Interviewer: A glycine in one of the target's loops, with no side chain to shield its backbone, sits where CDR1 and CDR3 of the starting nanobody meet it. The target is a transcriptional regulator from Sphingomonadaceae.

The target sequence is: MAQDDQAPIAAHALQLALKAAGDNQSELARVCGCSQGAVWQMLNKPQPRLSHLYVLKVEQAYGIPRHLLRPDIYPRPIEAVQTDQVQAA

The starting binder is: QVQLQESGGGLVQPGGSLRLSCAASGSTSGIKTMGWYRQDPGKGRELVALIHSGDFTYYAGSVKGRFTISRDNAKNTVYLEMSSLKPEDTAVYYCNAFARLRSGGLGDFWGQGTQVTVSS

A model of the two together, with the target as the first chain:
């Protein structure tokens, strides 16, 4: 099986979000506007990733870019145009 | 506003090493994430390596084990140590910063790029 062993960037970005929340799932839940149980479920899935519902909230709260949290939804543009700010959804 | 200046690019033989530097200036206190992207002509910018303020790092699979990103917070400077360079690493390398602005919004800032050429 010729599979890459690289972990998905989204799983690394979710761990960064938890680290930014002080390794406190309840604090990450508060930032997301969800339950601590929902945070636990995201972290414990076979392929952990932040739910699309919380990407922009986490980006705003912690400065973790959306294209890291969910590259499948928010890919980096081909021409990386400078913007003065990133708008919240 | 944040200004980024890359340096350290150049021509190197396969297997060689280079160290890129990216000095940030201006309103740098809001920087949360810095990183390196690279671009071939006519293609999009590919993420190479990234460092967040809490020392979280990420590396693209194609460079993991060969490249190391680091930061000197006192100098607001990010480094990319590149080793075991291959011809496919040839690209313009761009520094990127993702930062909280005084307005409370987020800004995405880029340097002008530095050329890395790996050729025998």
């Amino acid at each position: 099986m010729a599979q890459d062993d690289q972990a998905p960037i989204a799983a690394h970005a979710l761990q960064l979000a938890l680290k930014a929340a002080g390794d406190n799932q309840s604090e990450l839940a508060r930032v997301c506007g969800c339950s601590q149980g929902a945070v636990w479920q995201m972290l414990n899935k076979p392929q952990p990733r932040l739910s699309h519902l919380y990407v922009l909230k986490v980006e705003q709260a912690y400065g973790i870019p959306r294209h890291l949290l969910r590259p499948d939804i928010y890919p980096r543009p081909i021409e990386a145009v400078q913007t003065d700010q990133v708008q919240a959804a | 506003q944040v200004q980024l200046q890359e340096s350290g690019g150049g021509l190197v033989q396969p297997g060689g090493s280079l160290r890129l530097s990216c000095a940030a200036s201006g309103s740098t206190s809001g920087i949360k994430t810095m990183g390196w992207y690279r671009q071939d002509p006519g293609k999009g910018r590919e993420l190479v390596a990234l460092i967040h303020s809490g020392d979280f790092t990420y590396y693209a699979g194609s460079v993991k084990g060969r490249f190391t990103i680091s930061r000197d917070n006192a100098k607001n400077t990010v480094y990319l140590e590149m080793s075991s360079l291959k011809p496919e690493d040839t690209a313009v390398y761009y520094c990127n910063a993702f930062a909280r602005l005084r307005s409370g919004g987020l800004g995405d800032f880029w340097g002008q790029g530095t050329q890395v050429t790996v050729s025998s």

How do they fit together?

Designer: Every structure and binding effect here is predicted, not measured. Numbering runs sequentially along each chain, without an antibody scheme. The glycine is target Gly63, surrounded by binder Lys32, Thr33, Phe98 and Leu106. CDR2 faces the target helix bearing His12 and Leu16.

Interviewer: After Phe56 to Val in CDR2 and Asn96 to Arg in CDR3, does the nanobody bind more or less avidly?

Designer: Far less avidly, the prediction says. Phe56 rests against target His12 and Leu16, while Asn96 only grazes target Arg76. The new design has no reliable placement, so neither substitution can be singled out. The start remains the incumbent, our best so far.

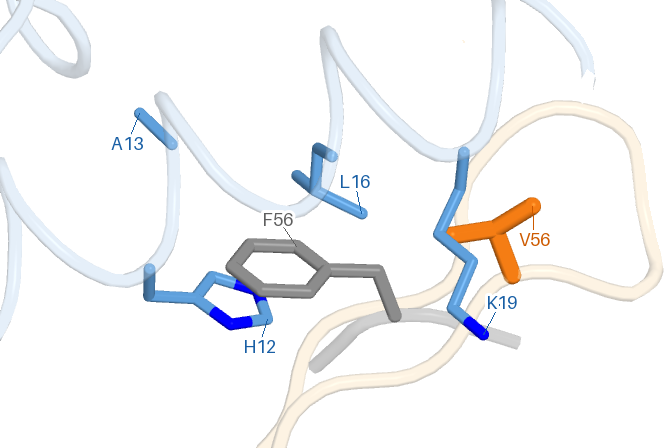
Phe56 to Val, with the old side chain gray, the new one orange, and target His12, Ala13, Leu16 and Lys19 blue. The close-ups each come from a single predicted structure, whose polar contacts are dashed; the text counts only contacts that most of the models share.

Interviewer: What happens to binding with Leu106 to Phe in CDR3?

Designer: It is predicted to improve, making this the incumbent. Leucine contacts target Glu59 and Gly63; phenylalanine, with the binder repositioned, lies against Gln60 and Gly63. A flat ring may suit the exposed backbone there.

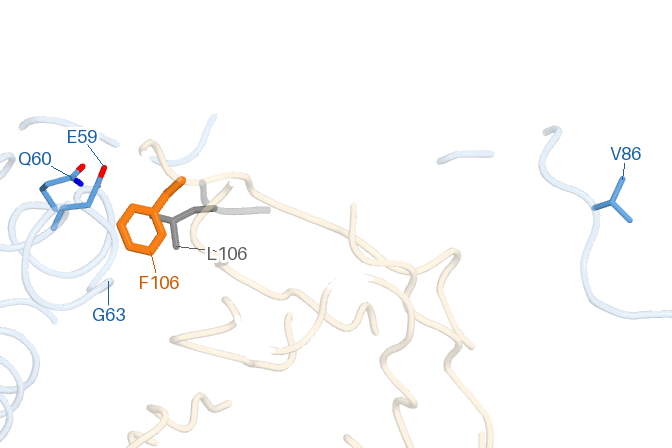
Leu106 to Phe, beside target Glu59, Gln60 and Gly63.

Interviewer: Does Phe106 to Ile give stronger binding than the incumbent's?

Designer: No, predicted binding weakens. Isoleucine meets target Glu59 instead of Gln60 and Gly63, and binder Arg100 loses its hydrogen bond to the Gln60 backbone. Hydrophobicity alone seems insufficient.

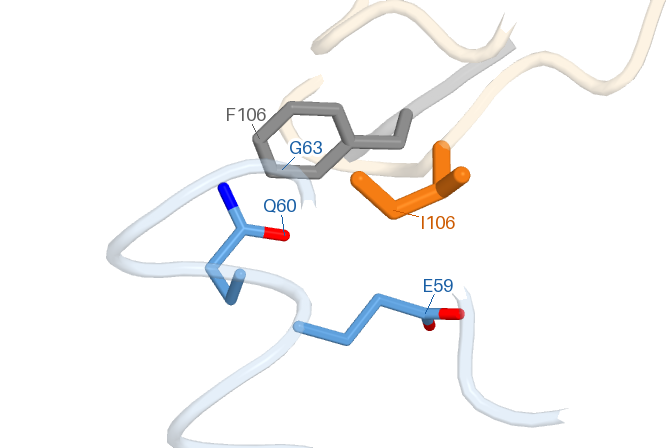
Phe106 to Ile, beside target Glu59, Gln60 and Gly63.

Interviewer: What consequence do Thr57 to His in CDR2 and Asp108 to Arg in CDR3 have?

Designer: Essentially none for computed binding, so neither is kept. Position 57 gives up a backbone hydrogen bond to target His12, and position 108 swaps its salt bridge from target Arg76 to Glu59, also touching Pro65. The binder shifts, and its Tyr37 leaves target Arg76 but gains Pro77. Gains and losses may cancel.

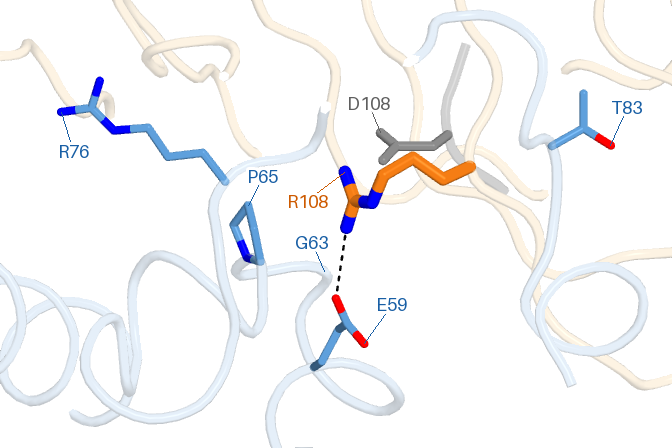
Asp108 to Arg, with target Glu59, Pro65 and Arg76.

Interviewer: How would you characterise the impact of Thr57 to Ile on the bound state?

Designer: Its modelled stability is about the same, and threonine stays. Isoleucine makes no lasting contact, suggesting that the backbone hydrogen bond to target His12 contributes little.

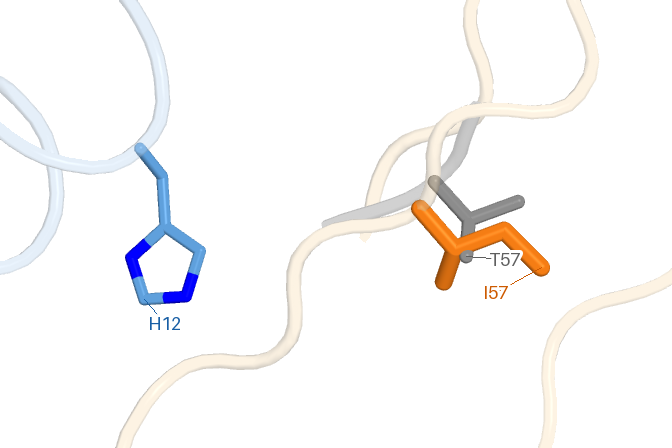
Thr57 to Ile, near target His12.

Interviewer: After Leu50 to Lys in CDR2, is binding more or less avid?

Designer: Much less avid, by prediction. Leucine sits against target Leu68, whereas the lysine design finds no dependable binding arrangement. Burying a charge at a hydrophobic contact is probably costly.

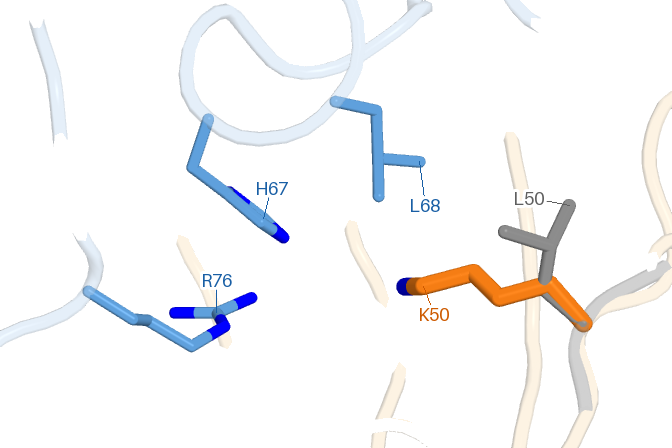
Leu50 to Lys, overlaid on the earlier design's pose, with target His67, Leu68 and Arg76.

Interviewer: What happens if we go with Thr33 to Phe in CDR1?

Designer: Predicted binding is roughly unchanged, so the incumbent stands. The ring reaches target Leu16, Ile64, Pro65 and Leu68. But the binder moves, and hydrogen bonds from its Thr33 and His52 to the target backbone at Gly63 and Tyr62 disappear. The added packing may only repay that loss.

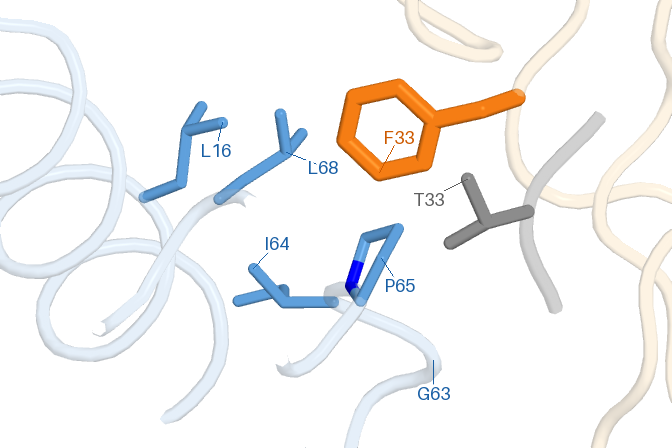
Thr33 to Phe, among target Leu16, Gly63, Ile64, Pro65 and Leu68.

Interviewer: Does Phe106 to His bring about stronger binding?

Designer: No, binding is expected to weaken. Both rings contact target Gln60 and Gly63, so the contacts don't explain it. Histidine's smaller, more polar ring may cover that surface less well.

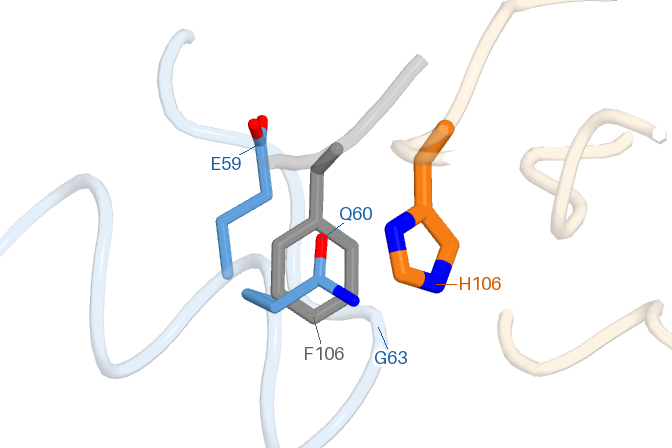
Phe106 to His, beside target Glu59, Gln60 and Gly63.

Interviewer: What consequence does Asp55 to Ser in CDR2 have for binding?

Designer: Practically none is predicted, and it isn't kept. Although the binder settles differently, neither residue consistently touches the target, so this charge seems dispensable.

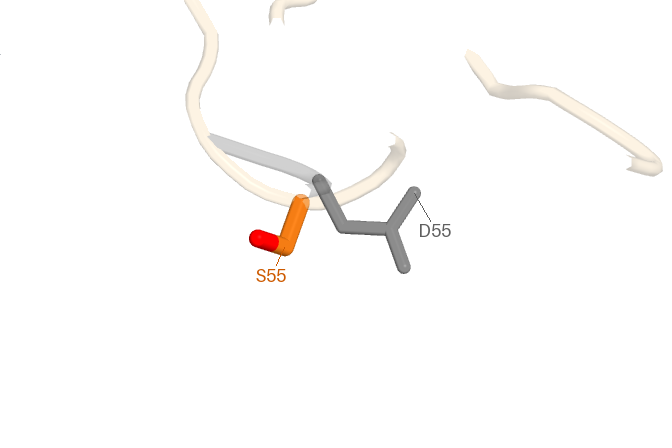
Asp55 to Ser, with no target residue close enough to draw.

Interviewer: How does Phe98 to Leu in CDR3 affect the bound state?

Designer: It is greatly destabilised in the prediction. Phe98 spans target Glu59, Gly63 and Pro65; with leucine, the binder's placement becomes uncertain. The loop may need the breadth of a ring.

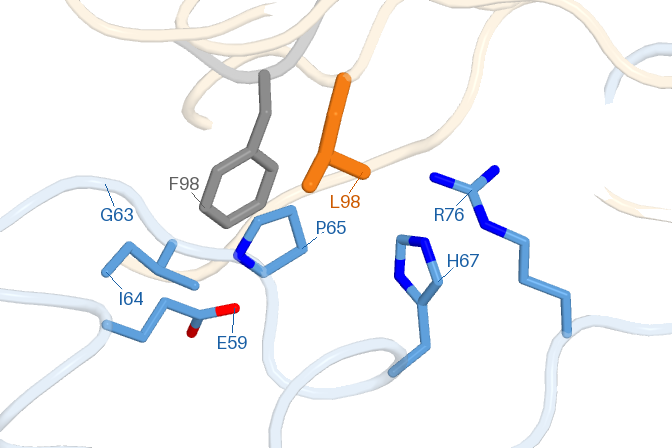
Phe98 to Leu, with target Glu59, Gly63 and Pro65.

Interviewer: With Tyr58 to Ile in CDR2 alongside Phe98 to Leu, does it bind more or less avidly?

Designer: Far less avidly than the incumbent, as computed. Position 58 keeps target His12 but loses Ile9, and Leu98 retains only target Pro65. The binder shifts, trading contacts elsewhere. Since Leu98 is already damaging alone, isoleucine's own effect is unclear.

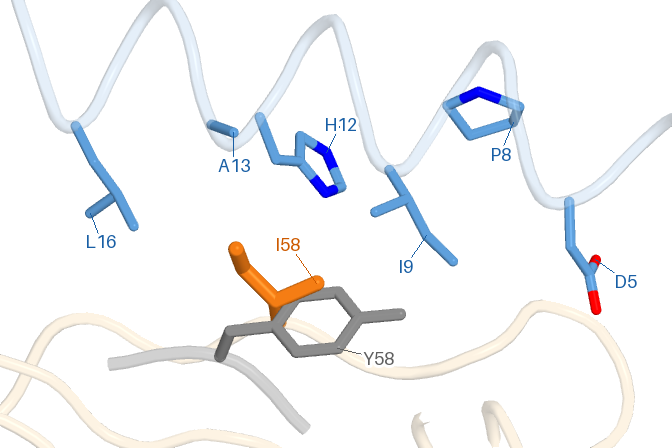
Tyr58 to Ile, with target Ile9, His12, Ala13 and Leu16.

Interviewer: What happens to binding with Phe106 to Asn?

Designer: It is predicted to get much weaker. The small polar amide only skims target Glu59, Gln60 and Gly63, apparently failing to replace the ring's packing. Backbone hydrogen bonds from binder Thr57 and Gly104 to target His12 and Gln60 also vanish.

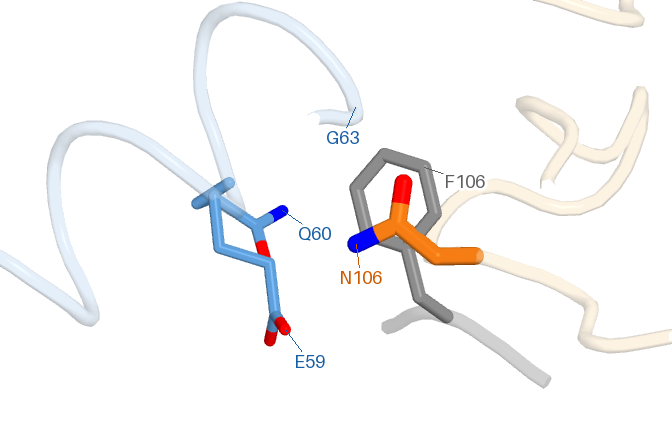
Phe106 to Asn, beside target Glu59, Gln60 and Gly63.

Interviewer: Does Phe106 to Glu strengthen binding over the incumbent?

Designer: No, computed binding weakens sharply. The ring covering target Gln60 and Gly63 is gone, and no trustworthy arrangement emerges. Repulsion from target Glu59 could add to the cost.

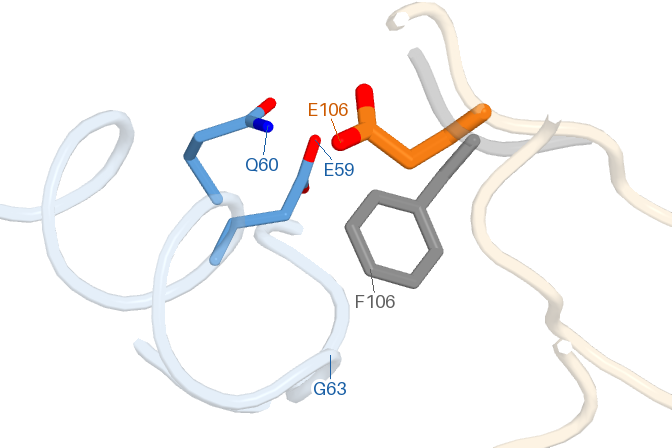
Phe106 to Glu, overlaid on the earlier design's pose, with target Glu59, Gln60 and Gly63.

Interviewer: What consequence does Phe106 to Thr have?

Designer: Predicted binding becomes weaker, so phenylalanine stays. Like isoleucine, threonine contacts target Glu59 instead of Gln60 and Gly63. Binder Gly104 loses its hydrogen bond to target Gln60, while binder Arg100 gains one to the backbone of target Ala61, seemingly too little compensation.

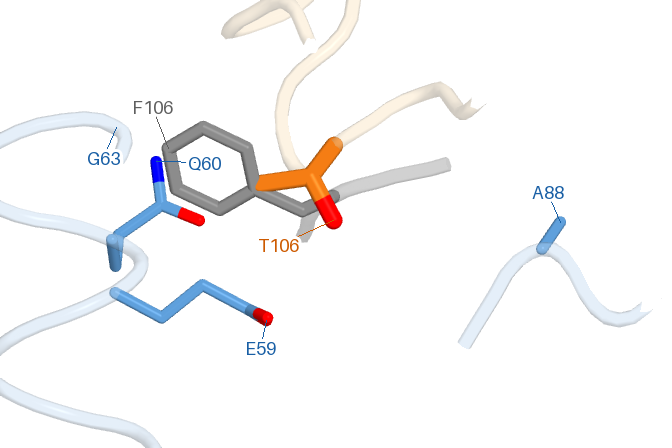
Phe106 to Thr, beside target Glu59, Gln60 and Gly63.

Interviewer: How would you characterise the impact of His52 to Val in CDR2?

Designer: The modelled bound state is destabilised. Histidine both leans on target Leu16 and hydrogen-bonds to the backbone of target Tyr62. Valine's side chain cannot make that bond, and in the shifted complex it scarcely reaches target Tyr62 and Ile64. Both reach and polarity probably matter.

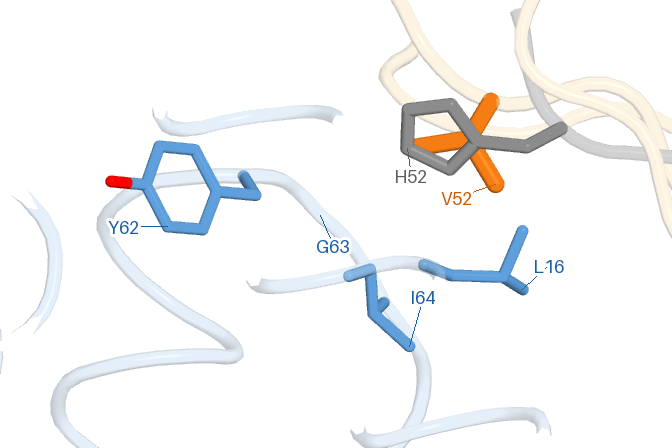
His52 to Val, with target Leu16, Tyr62 and Ile64.

Interviewer: After Tyr58 to Phe in CDR2 and Gly105 to Pro in CDR3, is binding more or less avid?

Designer: Far more avid, the prediction says, and both enter the incumbent. Tyr58 contacts target Ile9 and His12; Phe58, as the binder shifts, nestles against target His12, Ala13, Leu16 and Leu68. Shedding the hydroxyl may suit this largely nonpolar patch. Binder Phe56 also gains contact with target His12 and Gln15, though binder Tyr37 loses its hydrogen bond to target Arg76. Pro105, like glycine, merely brushes target Gln60, but might stiffen CDR3. Neither substitution can take the credit alone.

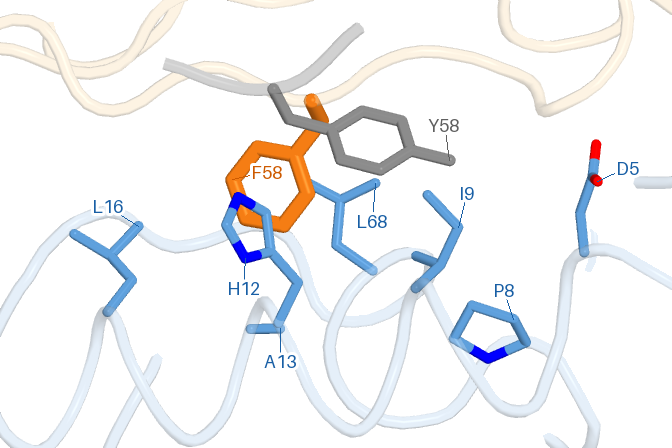
Tyr58 to Phe, with target Ile9, His12, Ala13, Leu16 and Leu68.

Interviewer: What happens if we go with Gly54 to Leu in CDR2?

Designer: Predicted binding improves, and this design becomes the incumbent. Glycine has no persistent contact, whereas leucine reaches target Leu16, Lys19 and Ala20, plausibly extending the hydrophobic interface along the helix.

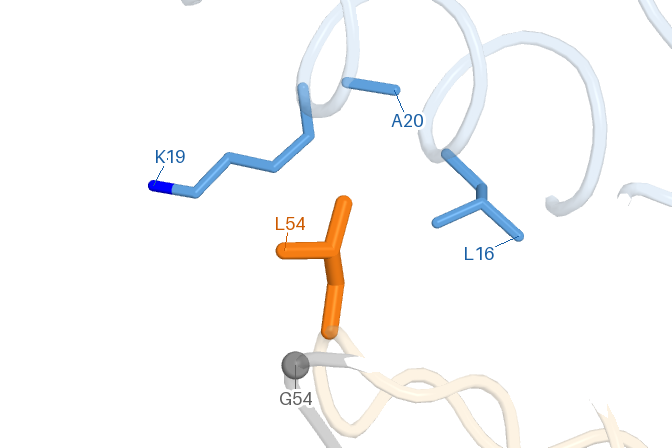
Gly54 to Leu, with target Leu16, Lys19 and Ala20.

Interviewer: Does Phe98 to Thr bring about stronger binding?

Designer: No, it is predicted to be far weaker. Threonine gives up target Glu59 and Gly63 and hardly reaches Pro65. The binder moves, its Thr33 losing the hydrogen bond to target Gly63 and its Leu54 leaving target Lys19. As with leucine, a smaller side chain seems unable to replace the ring.

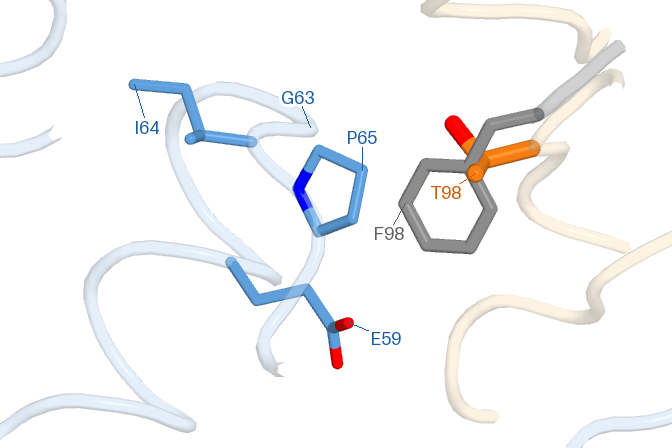
Phe98 to Thr, with target Glu59, Gly63, Ile64 and Pro65.

Interviewer: Which design is best overall?

Designer: The one carrying Gly54 to Leu, Tyr58 to Phe, Gly105 to Pro and Leu106 to Phe. It is predicted to bind far better than the start, with a confidently modelled interface.

Its sequence is: QVQLQESGGGLVQPGGSLRLSCAASGSTSGIKTMGWYRQDPGKGRELVALIHSLDFTFYAGSVKGRFTISRDNAKNTVYLEMSSLKPEDTAVYYCNAFARLRSGPFGDFWGQGTQVTVSS

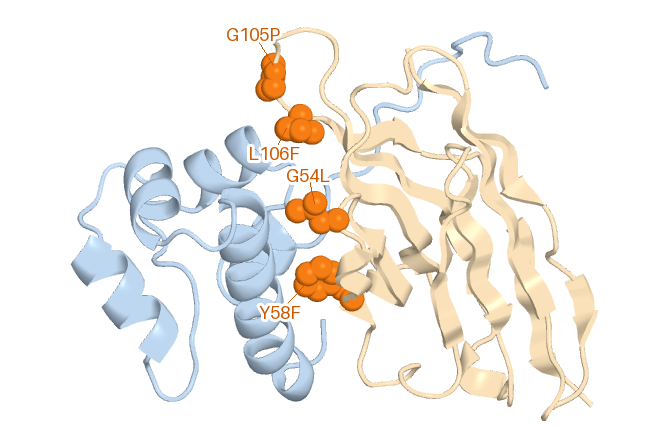
The final complex, with the target pale blue, the binder pale orange, and side chains that differ from the start as orange spheres.

Interviewer: So what does this target want from a binder?

Designer: Around the target's Gly63 loop, the predictions favor phenylalanine at binder positions 98 and 106, with His52 hydrogen-bonding to the target backbone. Over target Leu16 and Leu68, they favor a hydrophobic CDR2 face of Leu50, Leu54, Phe56 and Phe58, although the evidence for Phe56 and Phe58, as for Pro105 in CDR3, comes only from paired substitutions. Binder positions 33, 55, 57 and 108 tolerate the changes tried without benefit. The predictions argue against a charge at 50 or 106, a short nonpolar side chain at 52, and smaller or more polar replacements for the rings at 98 and 106.